The target is a rhodanese domain-containing protein from Streptosporangiales.

Target sequence: MTPGQARAVAEEFFNGVRPLTQALEVVVYGFKDGYVAWGREPGPEDPFTPPDIAGSGCIVIDGATGAIAIRPLLSPETVAAQWPG

Starting nanobody, numbered sequentially along the chain: QVQLVESGGGLVQAGGSLRLSCAASGSSFIVSGMGWYRQAPGKERELVAAIGFFGGTNYADSVKGRFTISRDNAKNTVYLQMNSLKPEDTAVYYCNFRVFESRGGYVVGKDYWGKGTPVTVSS

Here is the predicted structure of the unmutated complex.
Amino acid sequence: MTPGQARAVAEEFFNGVRPLTQALEVVVYGFKDGYVAWGREPGPEDPFTPPDIAGSGCIVIDGATGAIAIRPLLSPETVAAQWPG
Amino acid sequence: QVQLVESGGGLVQAGGSLRLSCAASGSSFIVSGMGWYRQAPGKERELVAAIGFFGGTNYADSVKGRFTISRDNAKNTVYLQMNSLKPEDTAVYYCNFRVFESRGGYVVGKDYWGKGTPVTVSS
Repeated sequence: MTPGQARAVAEEFFNGVRPLTQALEVVVYGFKDGYVAWGREPGPEDPFTPPDIAGSGCIVIDGATGAIAIRPLLSPETVAAQWPG
Repeated sequence: QVQLVESGGGLVQAGGSLRLSCAASGSSFIVSGMGWYRQAPGKERELVAAIGFFGGTNYADSVKGRFTISRDNAKNTVYLQMNSLKPEDTAVYYCNFRVFESRGGYVVGKDYWGKGTPVTVSS
């Protein structure tokens, strides 16, 4: 799975039901086994700063299978380090 | 494999309330979005309300302030609280689940639909 494919899945996951005017900024973090993705309020903040509580979770997309898992909204490095647990 | 079971429809007087429920039965899935659509006789099916996994919502303008969508992710269940009902709300209401499925090393989004639950609002 490519980074572009992972972004498309995450965009649909976080924004698919939202009106365009309420769309979240989707952030995707790649690691060896897949991707961590989450939604955040649009703004000037650094997208790689550890997330504060915005929307209460993230997803992990398995890079080999495309399977999606729900995880606590933690730094992407922490989520990736705990994967698949 | 995902089967959706709707409940809570019926006949109600104008100004009244109903609460629709829709639950998935079958295998465990990640449901990215849940929603309610309605179709009146001679009209196209229209979105009523949708809700994302983490709670983002989208409402048709005609129901804003009167209808509230909610979901219970642990039960894979979506609810529609319908207040201040009007005769114009008369329709068959369908629930919709948006499910991501892994197939052959890629992801496919798939829509599942309930059979519909009739709602009649008398004047």

Every structure and every change in binding described here is computed rather than measured.

What does I30D do? In the starting nanobody, the first template for edits, I30 sits in the CDR1 loop and rests against the target's F13 and I70.

Result: Computed binding goes down sharply, and the candidate cannot be placed reliably on the target. A likely reason is that a charged aspartate gains little from two hydrophobic neighbours in return for shedding its water.

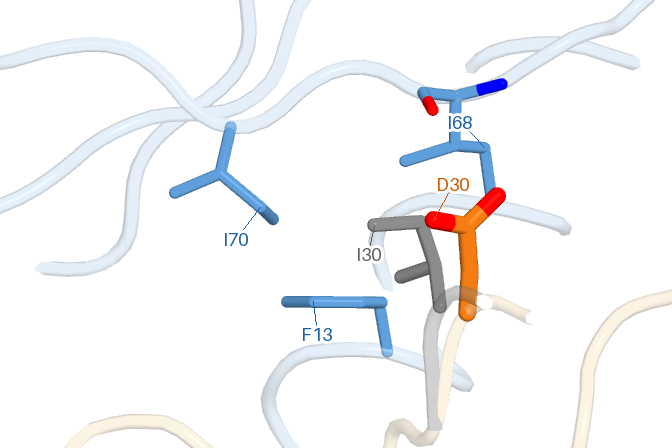
I30D beside target residues F13, I68 and I70, with the old side chain in gray, the new one in orange and the target's residues in blue. Throughout, dashed lines are the polar contacts of just the one model drawn; a bond that most other predictions lack is treated as absent in the text.

How does I51Y fare? The binder's I51, in CDR2, only grazes target V17.

Result: The edit is predicted to weaken binding greatly. Y51 makes no lasting contact with the target, although binder F54 now reaches target I59 and binder V107 reaches target I68. These contacts do not explain the loss; the larger ring may disturb the way CDR2 sits on the nanobody.

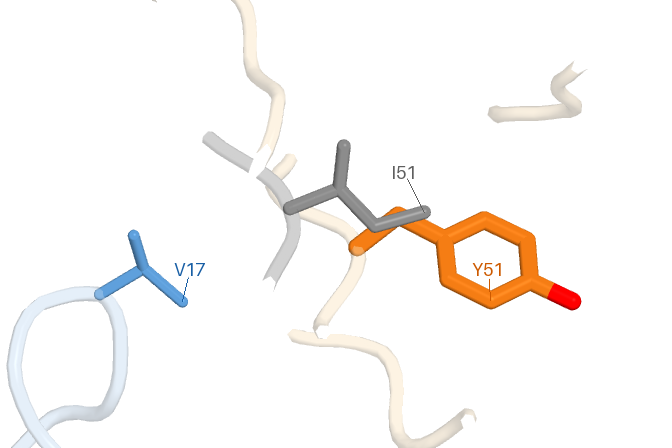
I51Y, shown with target V17.

What happens with F53P? The binder's F53, also in CDR2, lays its ring against target F13 and I70.

Result: Computed binding goes down steeply. P53 keeps target F13 but loses I70, and the nanobody shifts. Some new contacts form, including a hydrogen bond from binder S32 to the backbone of target F13, but binder I30 leaves F13, and binder A50 and N58 lose their hold on target V17. Proline removes the aromatic ring and restricts the backbone, and either could unsettle the interface.

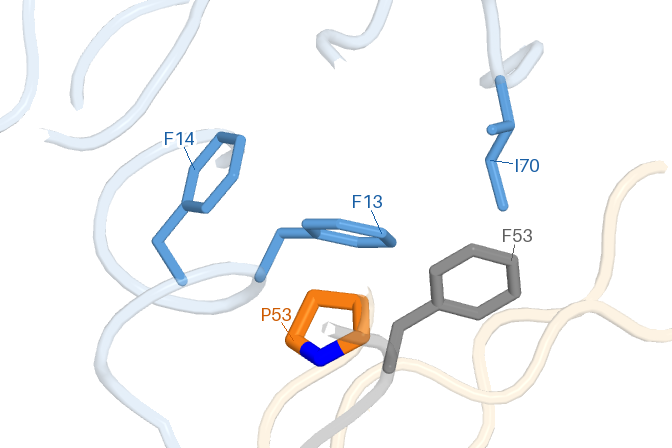
F53P with target residues F13, F14 and I70.

What is the effect of V107A? In the binder's CDR3, V107 sits against target V9 and G66.

Result: This edit is predicted to weaken binding. A107 touches target I68 and forms a main-chain hydrogen bond with G66, but no longer reaches V9. Binder F54 also loses target F13. Alanine is probably too small to fill the space beside V9.

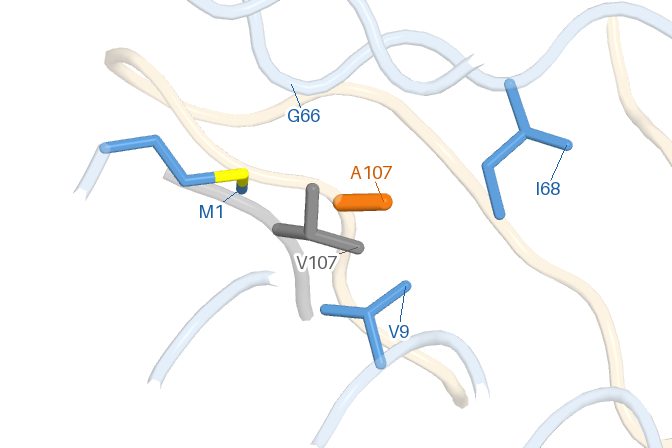
V107A among target residues M1, V9, G66 and I68.

How does the template respond to F53V? A small, branched side chain replaces the CDR2 ring that contacts target F13 and I70.

Result: Computed binding goes far down, and no dependable bound arrangement emerges. Together with the proline candidate, this suggests that nonpolar character alone is not enough at binder position 53, and that the reach and flat face of phenylalanine matter.

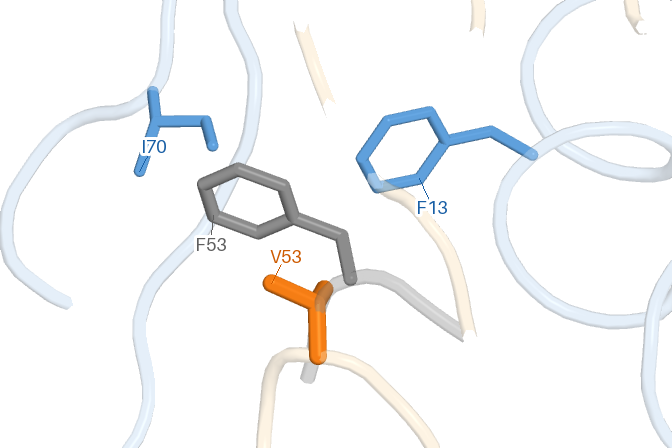
F53V next to target F13 and I70.

What does G109L bring? The binder's G109, in CDR3, has no side chain and no consistent contact with the target.

Result: Computed binding goes up, and G109L becomes part of the template. L109 lies against target E12. Hydrogen bonds also appear from binder R98 to the backbone of target G16, and between the backbones of binder G105 and target T65. Glutamate has a nonpolar stem beneath its charged tip, and leucine may cover that stem while making the loop less flexible.

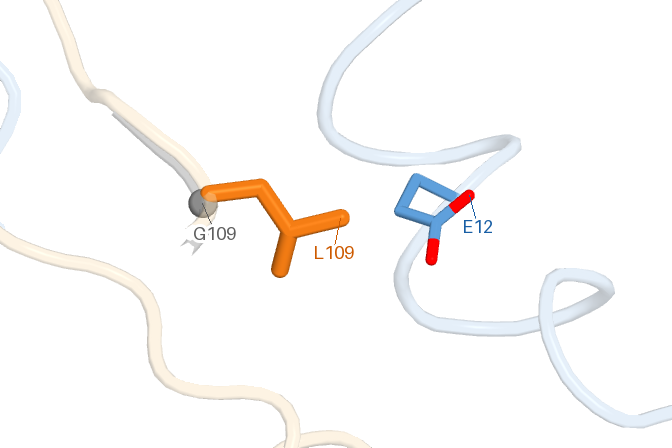
G109L, shown with target E12.

What does I51Y do now that the template carries L109? The binder's I51 still just brushes target V17.

Result: Computed binding goes down. Y51 hardly meets V17 either, while binder F54 adds contacts with target C58 and I59. On both templates this edit changes what F54 touches, which points to an indirect effect on the shape of CDR2.

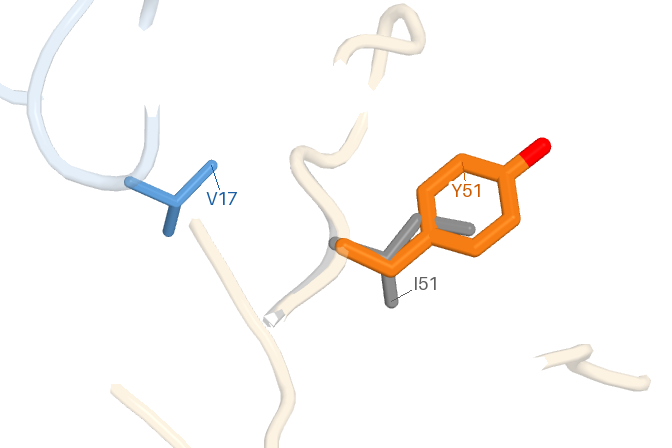
I51Y in close-up with target V17.

What follows from F54V? The binder's F54, in CDR2, nestles among target F13, F14, G57 and I70.

Result: The change is predicted to weaken binding. V54 retains only target F14, and new contacts from binder I30 and V107 to target I68 do not make up the difference. Valine seems too short to span the patch that the ring covers.

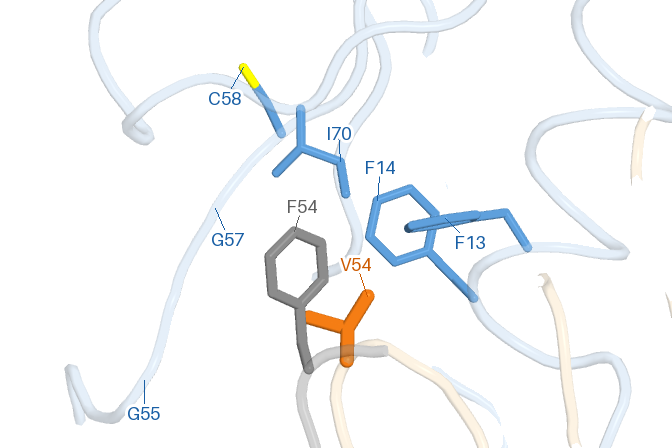
F54V with target residues including F13, F14, G57 and I70.

And F54G? This edit removes the binder side chain that meets target F13, F14, G57 and I70.

Result: Here too, computed binding goes down. G54 only skims target R18 and S56. Binder S32 exchanges its contact with target F13 for a hydrogen bond to the backbone of E12, and binder I30 and V107 again reach target I68. The likely cost is the hydrophobic surface that the ring no longer buries.

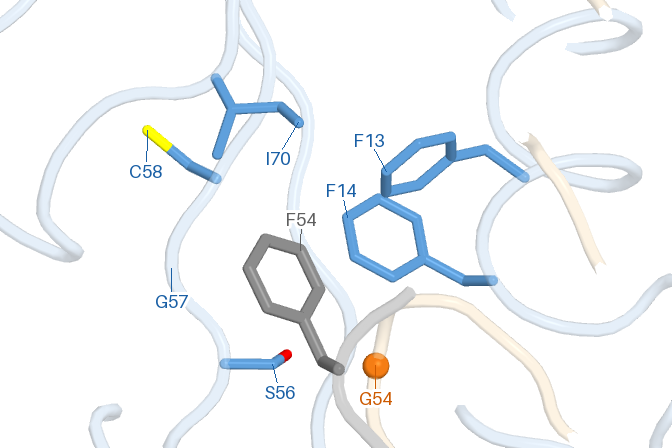
F54G with target residues including F13, F14, S56 and I70.

How does F100K fare? The binder's F100, in CDR3, contacts V9, E12 and F13 on a target helix and I68 on a target strand.

Result: The edit is predicted to weaken binding severely, leaving no trustworthy placement of the nanobody. Lysine could in principle pair with target E12, but the other neighbours are hydrophobic, and burying a charge among them probably costs more than such a pair returns.

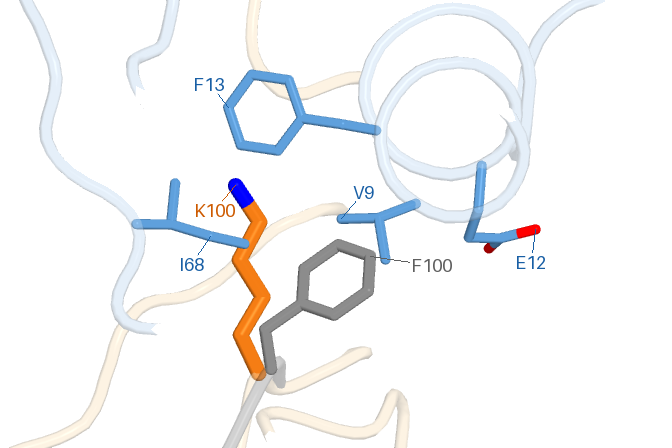
F100K laid onto the template's pose, with target V9, E12, F13 and I68.

What happens with V107T? In the current template, binder V107 touches only target V9. Threonine keeps its branched shape but swaps a methyl group for a hydroxyl.

Result: V107T is predicted to strengthen binding and joins G109L in the template. T107 keeps target V9, adds I68 and hydrogen-bonds to the backbone of G66. Binder I30 gains target I70, and binder S102 gains target A67. Threonine appears to suit a mixed site, offering a methyl to the nonpolar side chains and a hydroxyl to the exposed backbone.

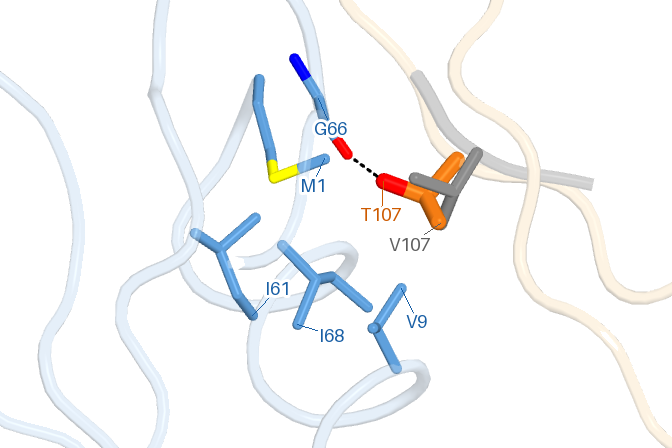
V107T among target residues M1, V9, I61, G66 and I68.

What is the effect of F100L? An aliphatic side chain replaces the binder ring that lies against target V9, E12, F13 and I68.

Result: Computed binding goes up, so the template now carries F100L + V107T + G109L. L100 holds target E12, F13 and I68 but lets go of V9. Binder R98 loses its hydrogen bond to target G16, and binder T107 loses target I68. The contacts therefore do not account for the gain. Leucine, uncharged unlike lysine, may simply fit this hydrophobic spot with less strain than the ring.

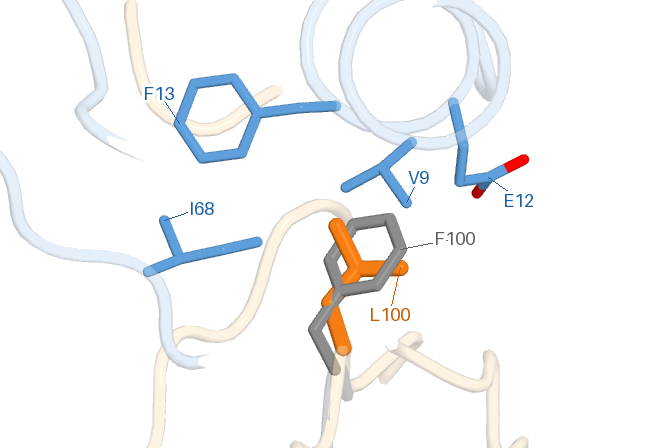
F100L with target residues V9, E12, F13 and I68.

What does R98K change? The binder's R98, in CDR3, forms a salt bridge with target E12.

Result: Computed binding stays about level, and the template keeps arginine. K98 leans on target V17 and makes no salt bridge. Either the new contact offsets the loss, or the bridge contributes little, as often happens when charges are exposed to water.

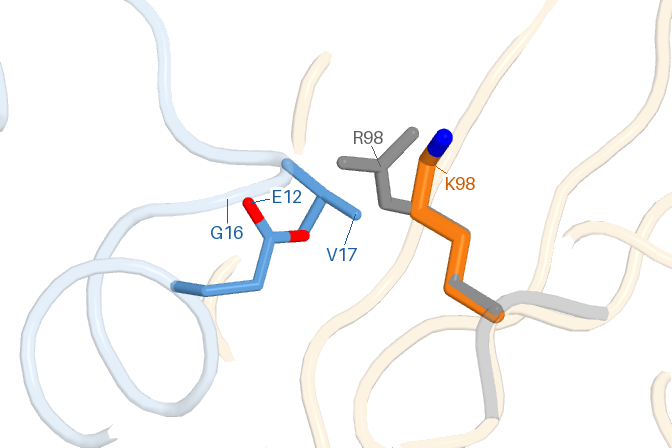
R98K near target E12, G16 and V17.

How does the template respond to G33N? The binder's G33, in CDR1, makes only glancing contact with target V17.

Result: The edit is predicted to weaken binding. N33 hydrogen-bonds to target E12 and presses against V17, and binder T107 regains target I68. However, binder L100 loses target E12, and the backbone hydrogen bond between binder G105 and target A64 disappears. The added side chain may make its own contacts at the expense of how CDR3 is seated.

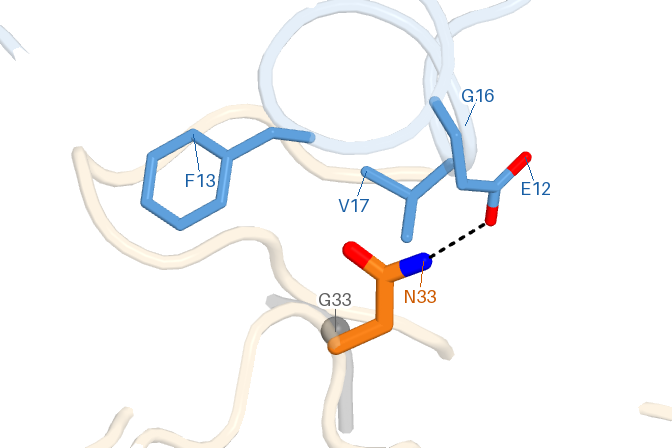
G33N with target residues E12, F13, G16 and V17.

What does T107M do? The binder's T107 touches target V9 and hydrogen-bonds to the backbone of target G66.

Result: Computed binding goes down sharply. M107 contacts target V9, G66 and I68, but the hydrogen bond is gone. Binder I30 loses target I70 and binder S102 leaves target G66 and A67, though new hydrogen bonds link S102 to target T65 and binder S32 to target E12. Methionine lacks the hydroxyl, and its length probably pushes the neighbouring part of CDR3 out of place.

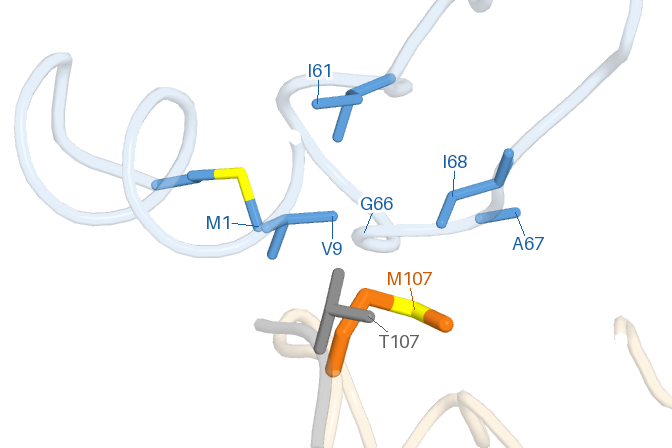
T107M with target residues including V9, G66, A67 and I68.

What follows from F54Y? It adds a hydroxyl to the binder ring that, in this template, contacts target F13, F14, S56, G57 and I70.

Result: The addition is predicted to weaken binding greatly. Y54 keeps target F14 but leaves F13 and I70 for L24 and G39, hydrogen-bonding to the backbones of G39 and G57. Binder I30, S32 and F53 gain contacts, while binder L100 loses target E12 and binder S102 loses target G66 and A67. Satisfying the hydroxyl seems to draw the ring away from its hydrophobic seat, with effects that extend to CDR3.

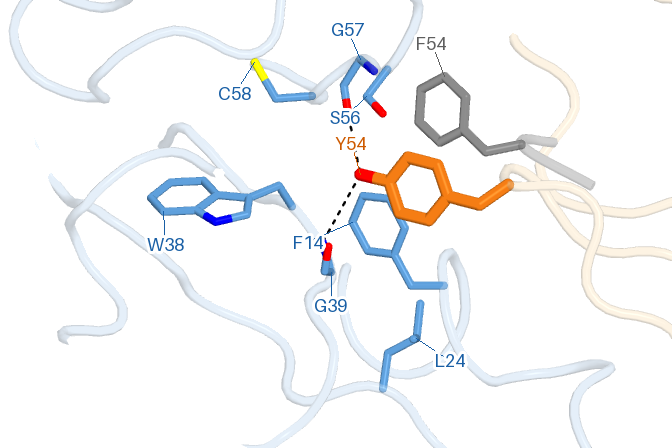
F54Y with target residues including F14, L24, G39 and G57.

How does T107L fare? Leucine replaces the binder threonine that meets target V9 and bonds to the backbone of G66.

Result: Computed binding goes down by a wide margin. Like methionine, L107 touches target V9, G66 and I68 without the hydrogen bond, and the same changes follow at binder I30, S32 and S102. The repeated pattern suggests a size limit: alanine seems to underfill this site, whereas leucine and methionine crowd it.

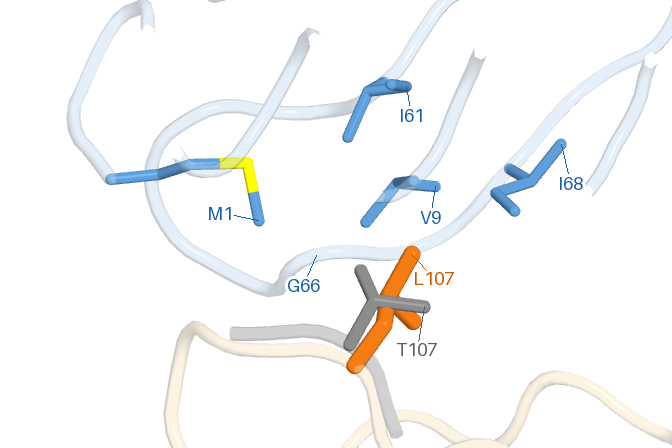
T107L among target residues M1, V9, I61, G66 and I68.

What happens with R103S? The binder's R103, in CDR3, lightly brushes target T65.

Result: Computed binding is essentially unchanged, and the edit is not carried forward. S103 is just as marginal to T65, and binder G105 loses its backbone hydrogen bond to target A64. The side chain at 103 probably faces mostly solvent, where its length and charge matter little.

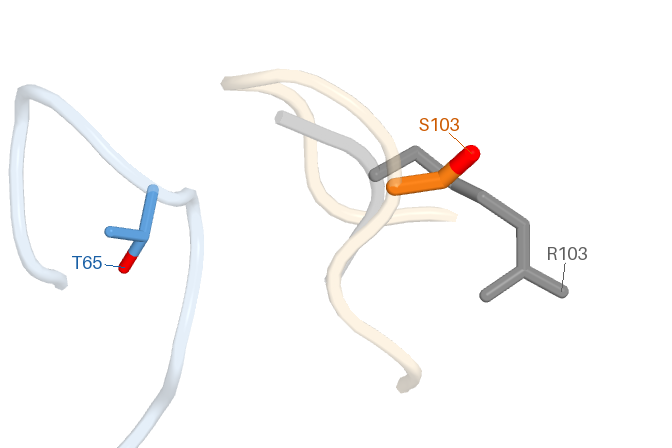
R103S, shown with target T65.

What does G104L bring? The binder's G104, in CDR3, lies at the fringe of target A64 and T65.

Result: Computed binding holds roughly steady, so the template keeps glycine. L104 makes the same faint contact with both residues. Added hydrophobic bulk presumably earns nothing when it has no surface to settle against.

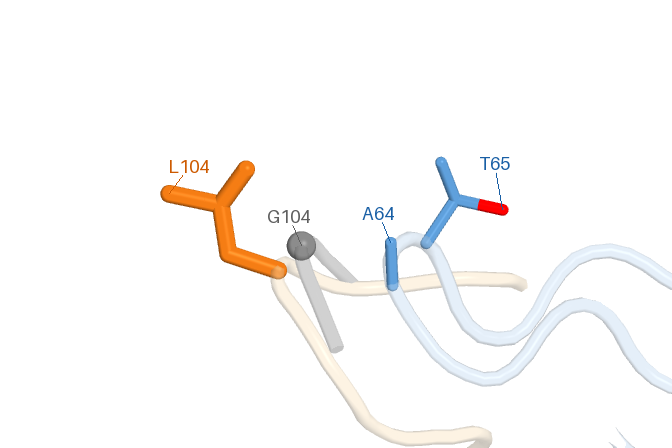
G104L beside target A64 and T65.

The best design overall is F100L + V107T + G109L, a combination predicted to strengthen binding greatly over the starting nanobody, with a confidently modelled interface.

Final sequence: QVQLVESGGGLVQAGGSLRLSCAASGSSFIVSGMGWYRQAPGKERELVAAIGFFGGTNYADSVKGRFTISRDNAKNTVYLQMNSLKPEDTAVYYCNFRVLESRGGYTVLKDYWGKGTPVTVSS

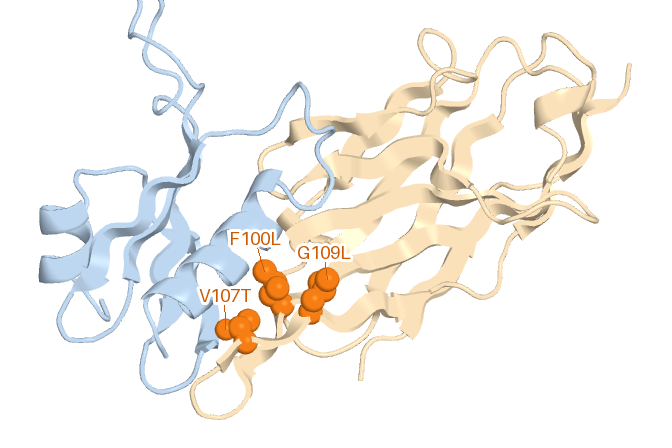
The whole final complex, with the target in pale blue, the binder in pale orange and the side chains that differ from the start as orange spheres.

The predictions favor a binder that covers the target's hydrophobic patch around F13, F14, I68 and I70 with well-fitted nonpolar side chains. Binder positions 30, 53, 54 and 100 carry this part of the interface, with isoleucine at 30, phenylalanine at both 53 and 54, and leucine in preference to phenylalanine at 100.

Around that patch, they favor a small, branched residue at binder position 107, best of all threonine, which meets target V9 and bonds to the backbone of G66. They also favor leucine at 109, against target E12. Binder A50 and N58 hold the target loop around V17, and binder S102 and G105 line target A64 to A67, although these binder positions are untested. Lysine at 98, serine at 103 and leucine at 104 are each tolerated without a predicted gain.

The changes to avoid in the binder, on these predictions, are a charge at 30 or 100, loss of the ring at 53 or 54, tyrosine at 51 or 54, asparagine in place of G33, and either alanine or a long side chain at 107. Several candidates gain hydrogen bonds while their computed binding goes down, so a new contact is best judged together with what it displaces elsewhere.